# A nanobody against a cyanobacterial DUF2218 protein: design review

The starting design was a 125-residue nanobody (VHH), modelled against a DUF2218 domain-containing protein from Cyanophyceae.

Target sequence: MNHQPFSTQGSSAAFEKEALKRFRQLTALLPSRCQIYREVWGESTVLTLDFEACPTQLATVKDQAMMLLLVADHLGLAQSLLFRLGPKIEGWINFATTDS

Starting design: EVQLVESGGGVVQPGGSLRLSCAASGFTVSKSHMYWYRQAAGIERELIAAINADGRTVYVDSVKGRFTISRDNSENTMYLQMNSLRAEDTGLYYCARQEPPPLVNFVDPDKVDSWGQGTLVTVSS

Predicted starting complex, target first:
């Protein structure tokens, strides 16, 4: 049941839809059954990669977490990723703060 | 050598609060990825909260809004403030640590390199 397909409210929803499409295109290793979406964690937004439908592929994709983060940042999707198996958190990556 | 010592566990009524401590030595808490795990009887340890070296936090859905992770750099100690406790929060609580890789903060349960001994939390009437 989907009462609200993607909203056409404002450019940020259209931006997110296009950016997620490009993320999939640029990260071909990501399984098609891996759900990707943005969610709010505290005062920040993460890009969540949920492997509940493809759990055996989680470890392989996590090995490429830095590349995935760089792509998400390049596309303006997020500066951190969250790896989920449904309700379980299996990884979380963000850029380190430079102390120079 | 790296050591982690949990404390603050005990028996508490449902709806009550506890604050757990993880005293660290051999490394700097504020320069590490730190974790809280929980283990109920007969169940595998589960990650419930983490704080990365930059101070950002993540929580599993079952504790979000009730538990708060923090740290005190002058005491080299991490804390878990647990509010609105429920019977299902009963278990052995562990702190854990991961040395961060260069350039990114990757909090990865598979890369935990040090564990504490655990402190028991019992929520019962």
């Amino acid at each position: 049941m989907n009462h609200q397909p993607f909203s056409t409210q404002g450019s940020s929803a259209a931006f997110e839809k296009e950016a997620l499409k490009r993320f999939r295109q640029l990260t071909a290793l990501l399984p098609s059954r891996c759900q990707i979406y943005r969610e709010v964690w505290g005062e920040s937004t993460v890009l969540t990669l949920d492997f509940e439908a493809c759990p055996t592929q989680l470890a392989t994709v996590k090995d490429q977490a830095m590349m995935l983060l760089l792509v998400a940042d390049h596309l303006g999707l997020a500066q951190s990723l969250l790896f989920r198996l449904g309700p379980k958190i299996e990884g979380w990556i963000n850029f380190a703060t430079t102390d120079s | 050598e790296v050591q982690l010592v949990e404390s603050g566990g005990g028996v508490v009524q449902p709806g009550g609060s506890l604050r757990l401590s993880c005293a660290a030595s051999g490394f700097t808490v504020s320069k590490s990825h730190m974790y809280w795990y929980r283990q109920a009887a007969g169940i595998e340890r589960e990650l419930i909260a983490a704080i990365n070296a930059d101070g950002r936090t993540v929580y599993v859905d079952s504790v979000k809004g009730r538990f708060t992770i923090s740290r005190d750099n002058s005491e080299n100690t991490m804390y878990l403030q647990m509010n609105s406790l429920r019977a299902e929060d009963t278990g052995l609580y562990y702190c854990a640590r991961q040395e961060p890789p260069p350039l990114v903060n990757f909090v990865d349960p598979d890369k935990v390199d040090s564990w504490g001994q655990g402190t028991l939390v019992t929520v019962s009437s």

All structures and binding outcomes here came from computation, not measurement. Numbering is sequential along each chain and follows no antibody scheme.

The binder's CDR3 lay along a target strand and the loop beyond it, with Val107, Asn105 and Leu103 making backbone hydrogen bonds to target Trp92, Asn94 and Ala96. Binder Val104 and Phe106 rested between that strand and a helix, whose Lys62 formed salt bridges with binder Asp108 and Asp110. CDR2 covered target Trp41, Trp92 and Thr97, while the framework reached target Trp41, Arg84 and Ile89. Every replacement below was made in the binder.

## D54G

Carrying D54G, the binder was about unchanged in predicted binding from the starting design. In CDR2, Asp54 had leaned on target Thr97 and hydrogen-bonded to its backbone and side chain. Glycine made no lasting contact, and a hydrogen bond from binder Asn105 to target Asn94 also disappeared. These bonds may have added little net benefit, as is common where water competes for polar groups. Asp54 was retained.

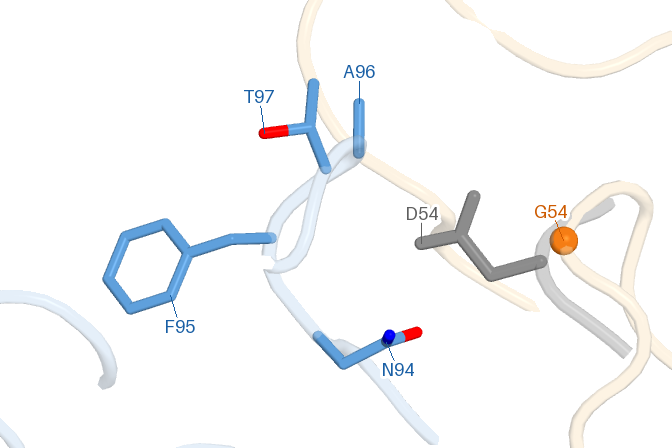
D54G beside target Asn94 to Thr97, with the old side chain in gray, the new residue in orange and the target in blue. Each close-up shows one of several predicted models, with close polar atoms joined by dashes; the text goes by what most predictions agree on, which may be fewer bonds.

## V107A/D110G

The binder with V107A/D110G roughly matched the starting design in the predictions and was not adopted. In CDR3, Ala107 preserved valine's backbone bond and contact with target Trp92. Gly110 gave up the salt bridge to target Lys62 but also removed a negative charge near target Glu90, effects that may have cancelled. Elsewhere, binder Asp54 switched from target Thr97 to Asn94, while binder Ala50 and Arg56 gained contacts with target Trp92 and Ser80, respectively.

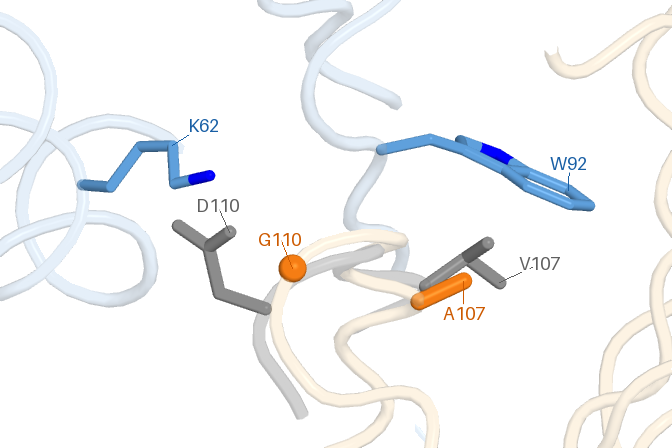
V107A/D110G with target Lys62 and Trp92.

## V58I

When the binder took on V58I, the result was an improvement in predicted binding over the starting design. Val58 in CDR2 had touched target Trp41 and Trp92. Isoleucine, one carbon larger, kept both and also reached target Ile89, probably filling this hydrophobic patch more completely. Although binder Phe106 lost contact with target Phe83, this variant became the best design so far.

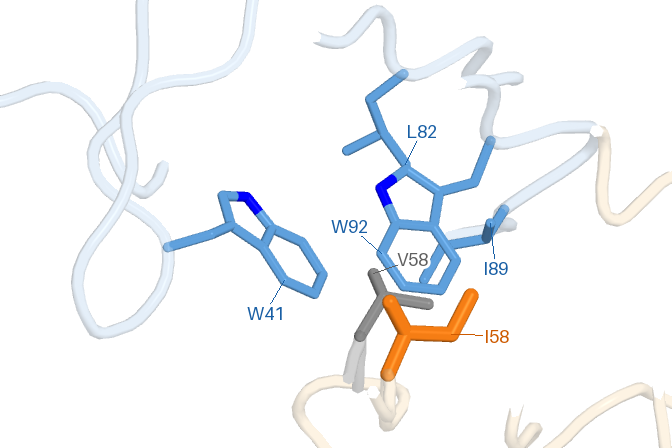
V58I among target Trp41, Leu82, Ile89 and Trp92.

## D54N/I58V

Computed against the best design so far, D54N/I58V was strongly negative for binding. It neutralized the aspartate that bonded to target Thr97 and shortened the side chain that reached target Ile89, and the binder could no longer be placed reliably. Undoing the isoleucine gain plausibly contributed. Asn54 may have too, although the tolerance of glycine argued against a simple need for charge there. Neither replacement was kept.

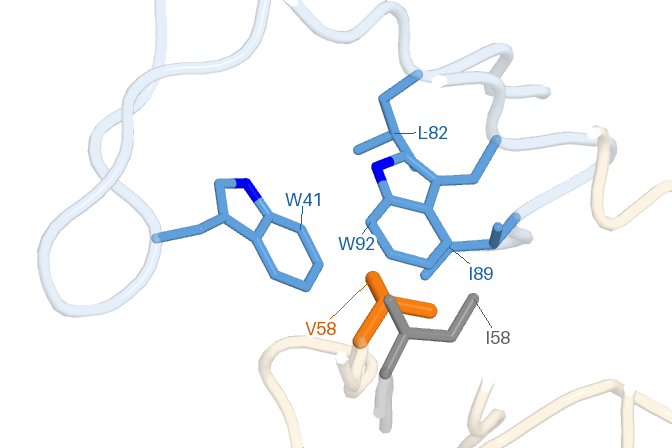
I58V with target Trp41, Leu82, Ile89 and Trp92.

## N105K

N105K came out far worse in predicted binding than the best design so far and was dropped. Asn105 in CDR3 had paired with the backbone of target Asn94 and rested against Ala96. With lysine, no dependable binding arrangement emerged. A long, charged side chain may have been hard to accommodate beside the paired backbones.

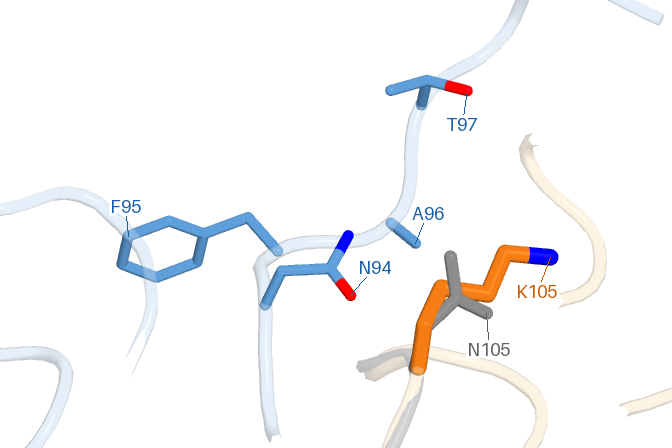
N105K near target Asn94, Phe95, Ala96 and Thr97.

## P109T

Given P109T, the binder was expected to bind far worse than the best design so far. Pro109 in CDR3 had simply lain against target Glu90. Threonine kept that contact and added hydrogen bonds to the glutamate's backbone and side chain. Binder Ile58 also gained target Leu82, and binder Phe106 traded target Gly91 for Phe83.

These contacts did not explain the loss. One possibility was that proline's ring held the loop in a useful shape, and Pro109 stayed.

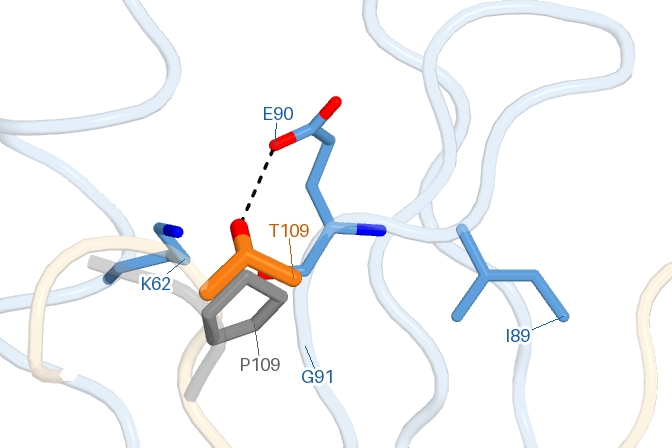
P109T with target Lys62, Ile89, Glu90 and Gly91.

## N105Y

Carrying N105Y, the binder was greatly impaired in modelled binding relative to the best design so far. Tyrosine retained both the backbone bond to target Asn94 and the contact with Ala96, so the contacts offered no explanation. Together with lysine, it suggested that large side chains suited this position poorly. The variant was set aside.

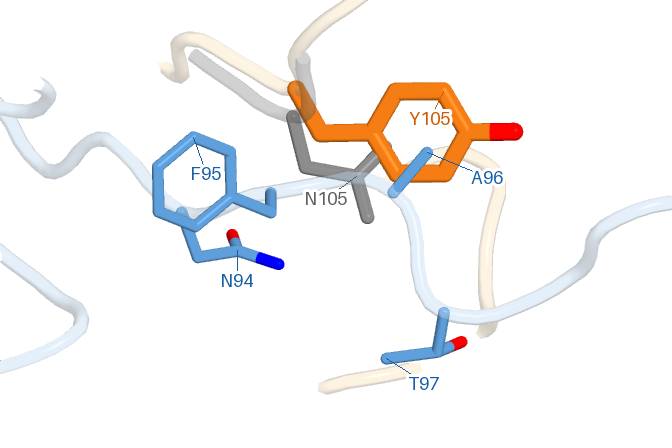
N105Y alongside target Asn94 to Thr97.

## D110S

The binder with D110S about equalled the best design so far in predicted binding. Serine only grazed target Lys62, where aspartate had formed a salt bridge, but it also removed the like charge beside target Glu90. As with the earlier glycine, lost attraction and relieved repulsion may have balanced. Asp110 remained.

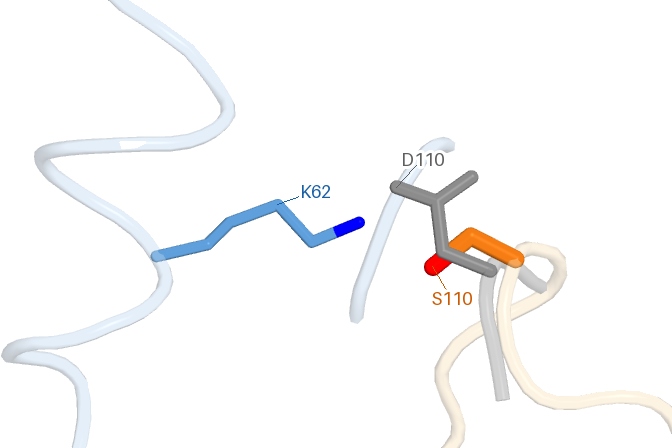
D110S next to target Lys62.

## V107E/P109Q

Taking on V107E/P109Q brought a large loss of predicted binding against the best design so far. Val107 had paired with target Trp92 and Pro109 had touched target Glu90, but the variant had no trustworthy placement and was discarded. Glutamate introduced charge at a hydrophobic contact, and glutamine removed the proline whose replacement had already proved costly. Either or both could have been responsible.

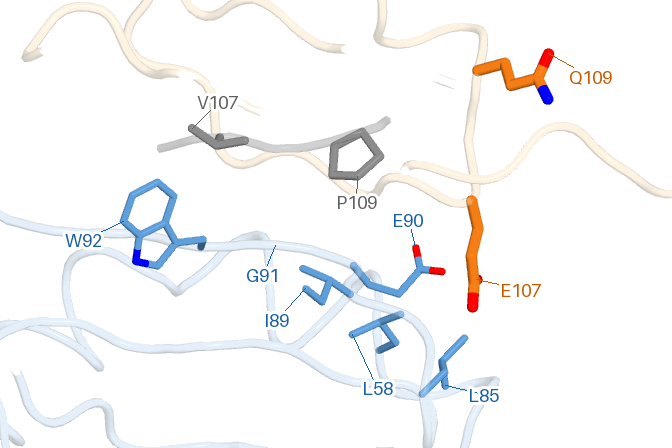
V107E/P109Q laid onto the earlier design's pose, with target residues including Ile89, Glu90 and Trp92.

## N52W/F106K

The computed outcome for N52W/F106K was strongly negative for binding relative to the best design so far. Asn52 in CDR2 had touched target Trp92, while Phe106 had nestled among target Lys62, Ala65, Gly91, Trp92 and Ile93. The variant's position on the target was uncertain. Lysine would have put a positive charge in a largely nonpolar site beside target Lys62, and tryptophan may have crowded CDR2. Their effects could not be separated, and neither was retained.

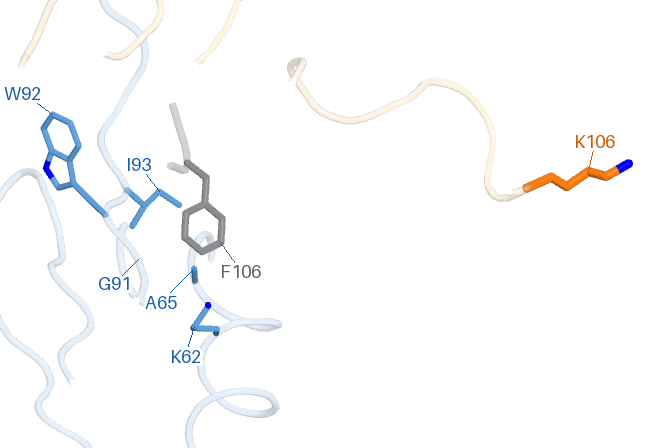
F106K, with the variant laid onto the earlier design's pose, among target Lys62, Ala65 and Gly91 to Ile93.

## N105V

N105V registered as worse in predicted binding than the best design so far and was not kept. Valine maintained asparagine's contacts with target Asn94 and Ala96, and binder Phe106 regained target Phe83, leaving no evident cause. The penalty was milder than with lysine or tyrosine, consistent with a position that preferred a compact side chain and perhaps asparagine's polar amide in particular.

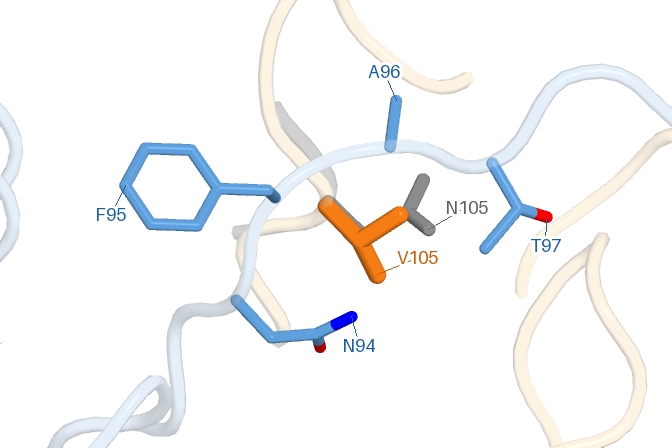
N105V beside target Asn94 to Thr97.

## R56G/L103G

Given R56G/L103G, the binder was predicted to bind better than the best design so far. Arg56 in CDR2 had hydrogen-bonded to target Ser44 and lain against Trp92, whereas glycine only skimmed that tryptophan. Leu103 in CDR3 had by then only marginal contact with target Met66 and Ala96, and glycine kept a faint touch on Ala96.

No new contact accounted for the gain. Removing bulk or freeing the backbone may have helped the loops settle, but neither replacement was tested alone. Both were carried forward with Ile58.

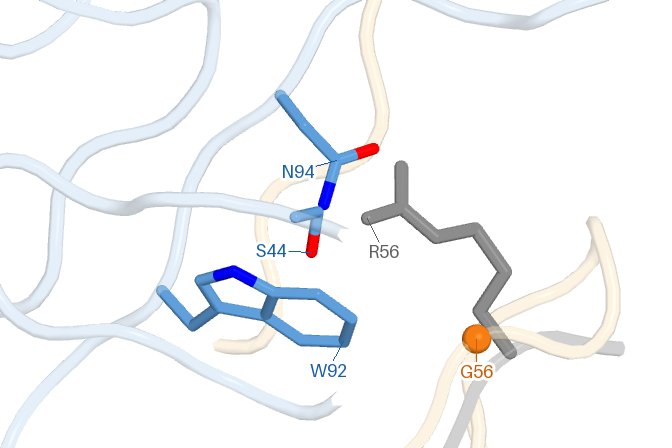
R56G with target Ser44, Trp92 and Asn94.

## N105S/F106I

Carrying N105S/F106I, the binder was severely impaired in predicted binding compared with the best design so far. Asn105 had been making backbone and side-chain hydrogen bonds with target Asn94, and Phe106 had spanned the target's helix and strand. No convincing complex was obtained for the variant, which was dropped. Serine's shorter reach and isoleucine's lack of a flat ring were both plausible causes.

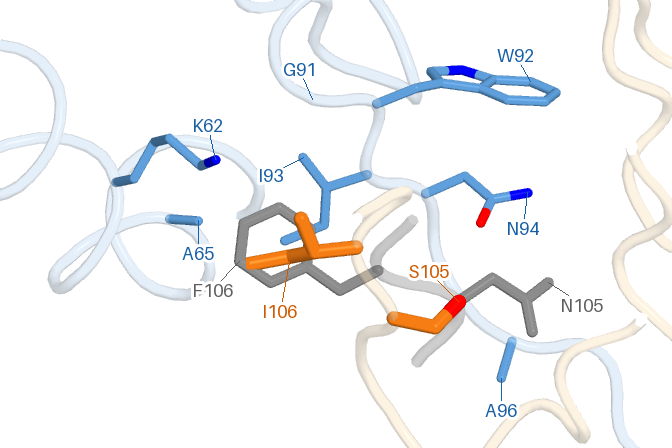
N105S/F106I with target Lys62, Ala65, Gly91 to Asn94, and Ala96.

## P101S

The binder with P101S was predicted to outbind the best design so far. Neither proline nor serine at this CDR3 position held a lasting contact with the target. However, binder Gly103 gained a backbone hydrogen bond to target Ala96, while binder Phe106 lost its contact with target Trp92. The benefit was presumably indirect: releasing proline's constraint may have let the loop extend its backbone pairing. Ser101 was carried forward.

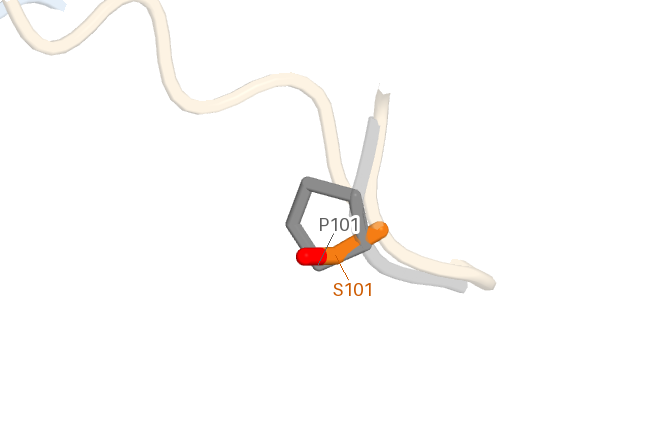
P101S, with no target residue near enough to be drawn.

## E99P

When the binder took on E99P, the result was essentially no change in predicted binding from the best design so far. Position 99 in CDR3 had no persistent target contact with either side chain, which probably explained its tolerance. Framework Leu47 lost contact with target Ile89 at no evident cost. Glu99 was retained.

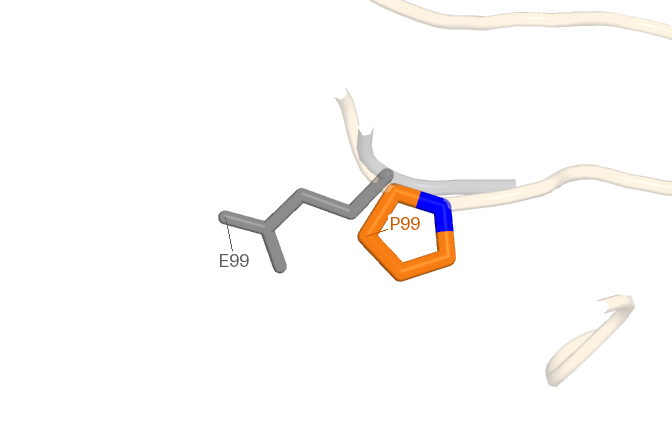
E99P, with no target residue within drawing range.

## N52L/D110N

Computed against the best design so far, N52L/D110N was sharply negative for binding and was not adopted. Leu52 still touched target Trp92, while Asn110 reduced the salt bridge with target Lys62 to a glancing contact. Binder Asp54 lost part of its hold on target Thr97, binder Leu47 lost target Ile89, and binder Glu44 gained a salt bridge to target Lys88. Because position 110 had tolerated glycine and serine, a disturbance of CDR2 by leucine seemed the likelier cause, though no variant isolated it.

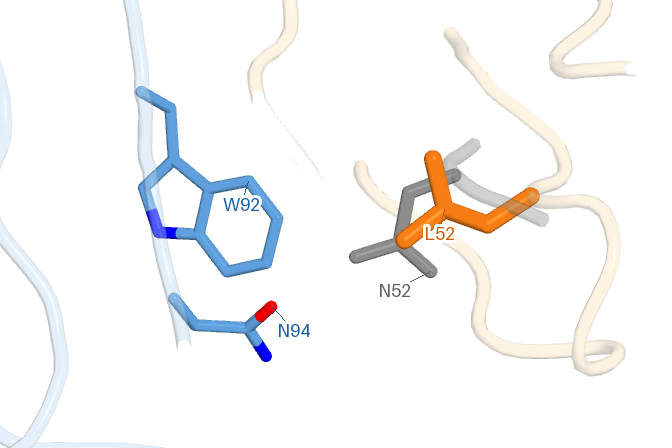
N52L beside target Trp92 and Asn94.

## D54Y/T57L

D54Y/T57L came out far worse in modelled binding than the best design so far. In CDR2, Asp54 had hydrogen-bonded to target Thr97 and Thr98, and Thr57 had brushed target Trp41 and Trp92. The variant could not be positioned with confidence and was dropped. Since glycine had earlier been tolerated at 54, added bulk at either site seemed a likelier explanation than lost hydrogen bonds alone.

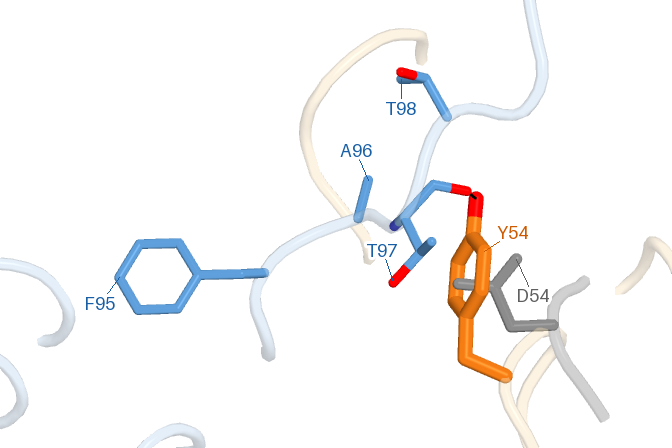
D54Y near target Phe95, Ala96, Thr97 and Thr98.

## The final design: R56G/V58I/P101S/L103G

The best design overall carried R56G/V58I/P101S/L103G. Its predicted binding was far better than that of the starting design, and its interface was modelled with confidence.

Final design: EVQLVESGGGVVQPGGSLRLSCAASGFTVSKSHMYWYRQAAGIERELIAAINADGGTIYVDSVKGRFTISRDNSENTMYLQMNSLRAEDTGLYYCARQEPSPGVNFVDPDKVDSWGQGTLVTVSS

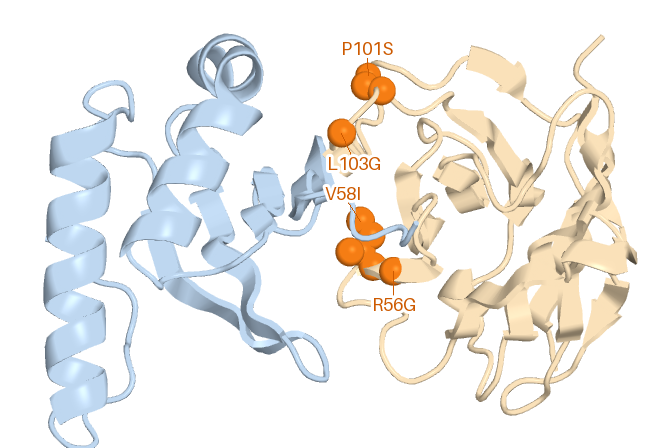
The whole final complex, with the target in pale blue, the binder in pale orange and the side chains changed by R56G/V58I/P101S/L103G as orange spheres.

## What this target wants from a binder

The predictions favored a CDR3 that paired its backbone with target Trp92, Asn94 and Ala96 through binder positions 107, 105 and 103. Asparagine was the best residue tried at 105, and proline at 109. Hydrophobic Val104 and aromatic Phe106 covered target Ile93 and the neighboring helix, although 104 was never varied and 106 changed only alongside other replacements. Small nonpolar side chains suited 107.

In CDR2, the predictions favored isoleucine at 58 against target Trp41, Ile89 and Trp92, with Asn52 and Asp54 as the safest choices nearby. They also favored glycines at 56 and 103, taken together, and serine at 101, away from the target. Binder positions 99 and 110 appeared more permissive.

The replacements to avoid were lysine, tyrosine or valine at 105 and threonine at 109. Paired replacements also cautioned, less conclusively, against charge at 106 or 107 and larger hydrophobic residues at 52, 54 or 57. Extra hydrogen bonds alone were a poor guide to predicted binding, which seemed to depend more on hydrophobic fit and a loop able to follow the target's strand.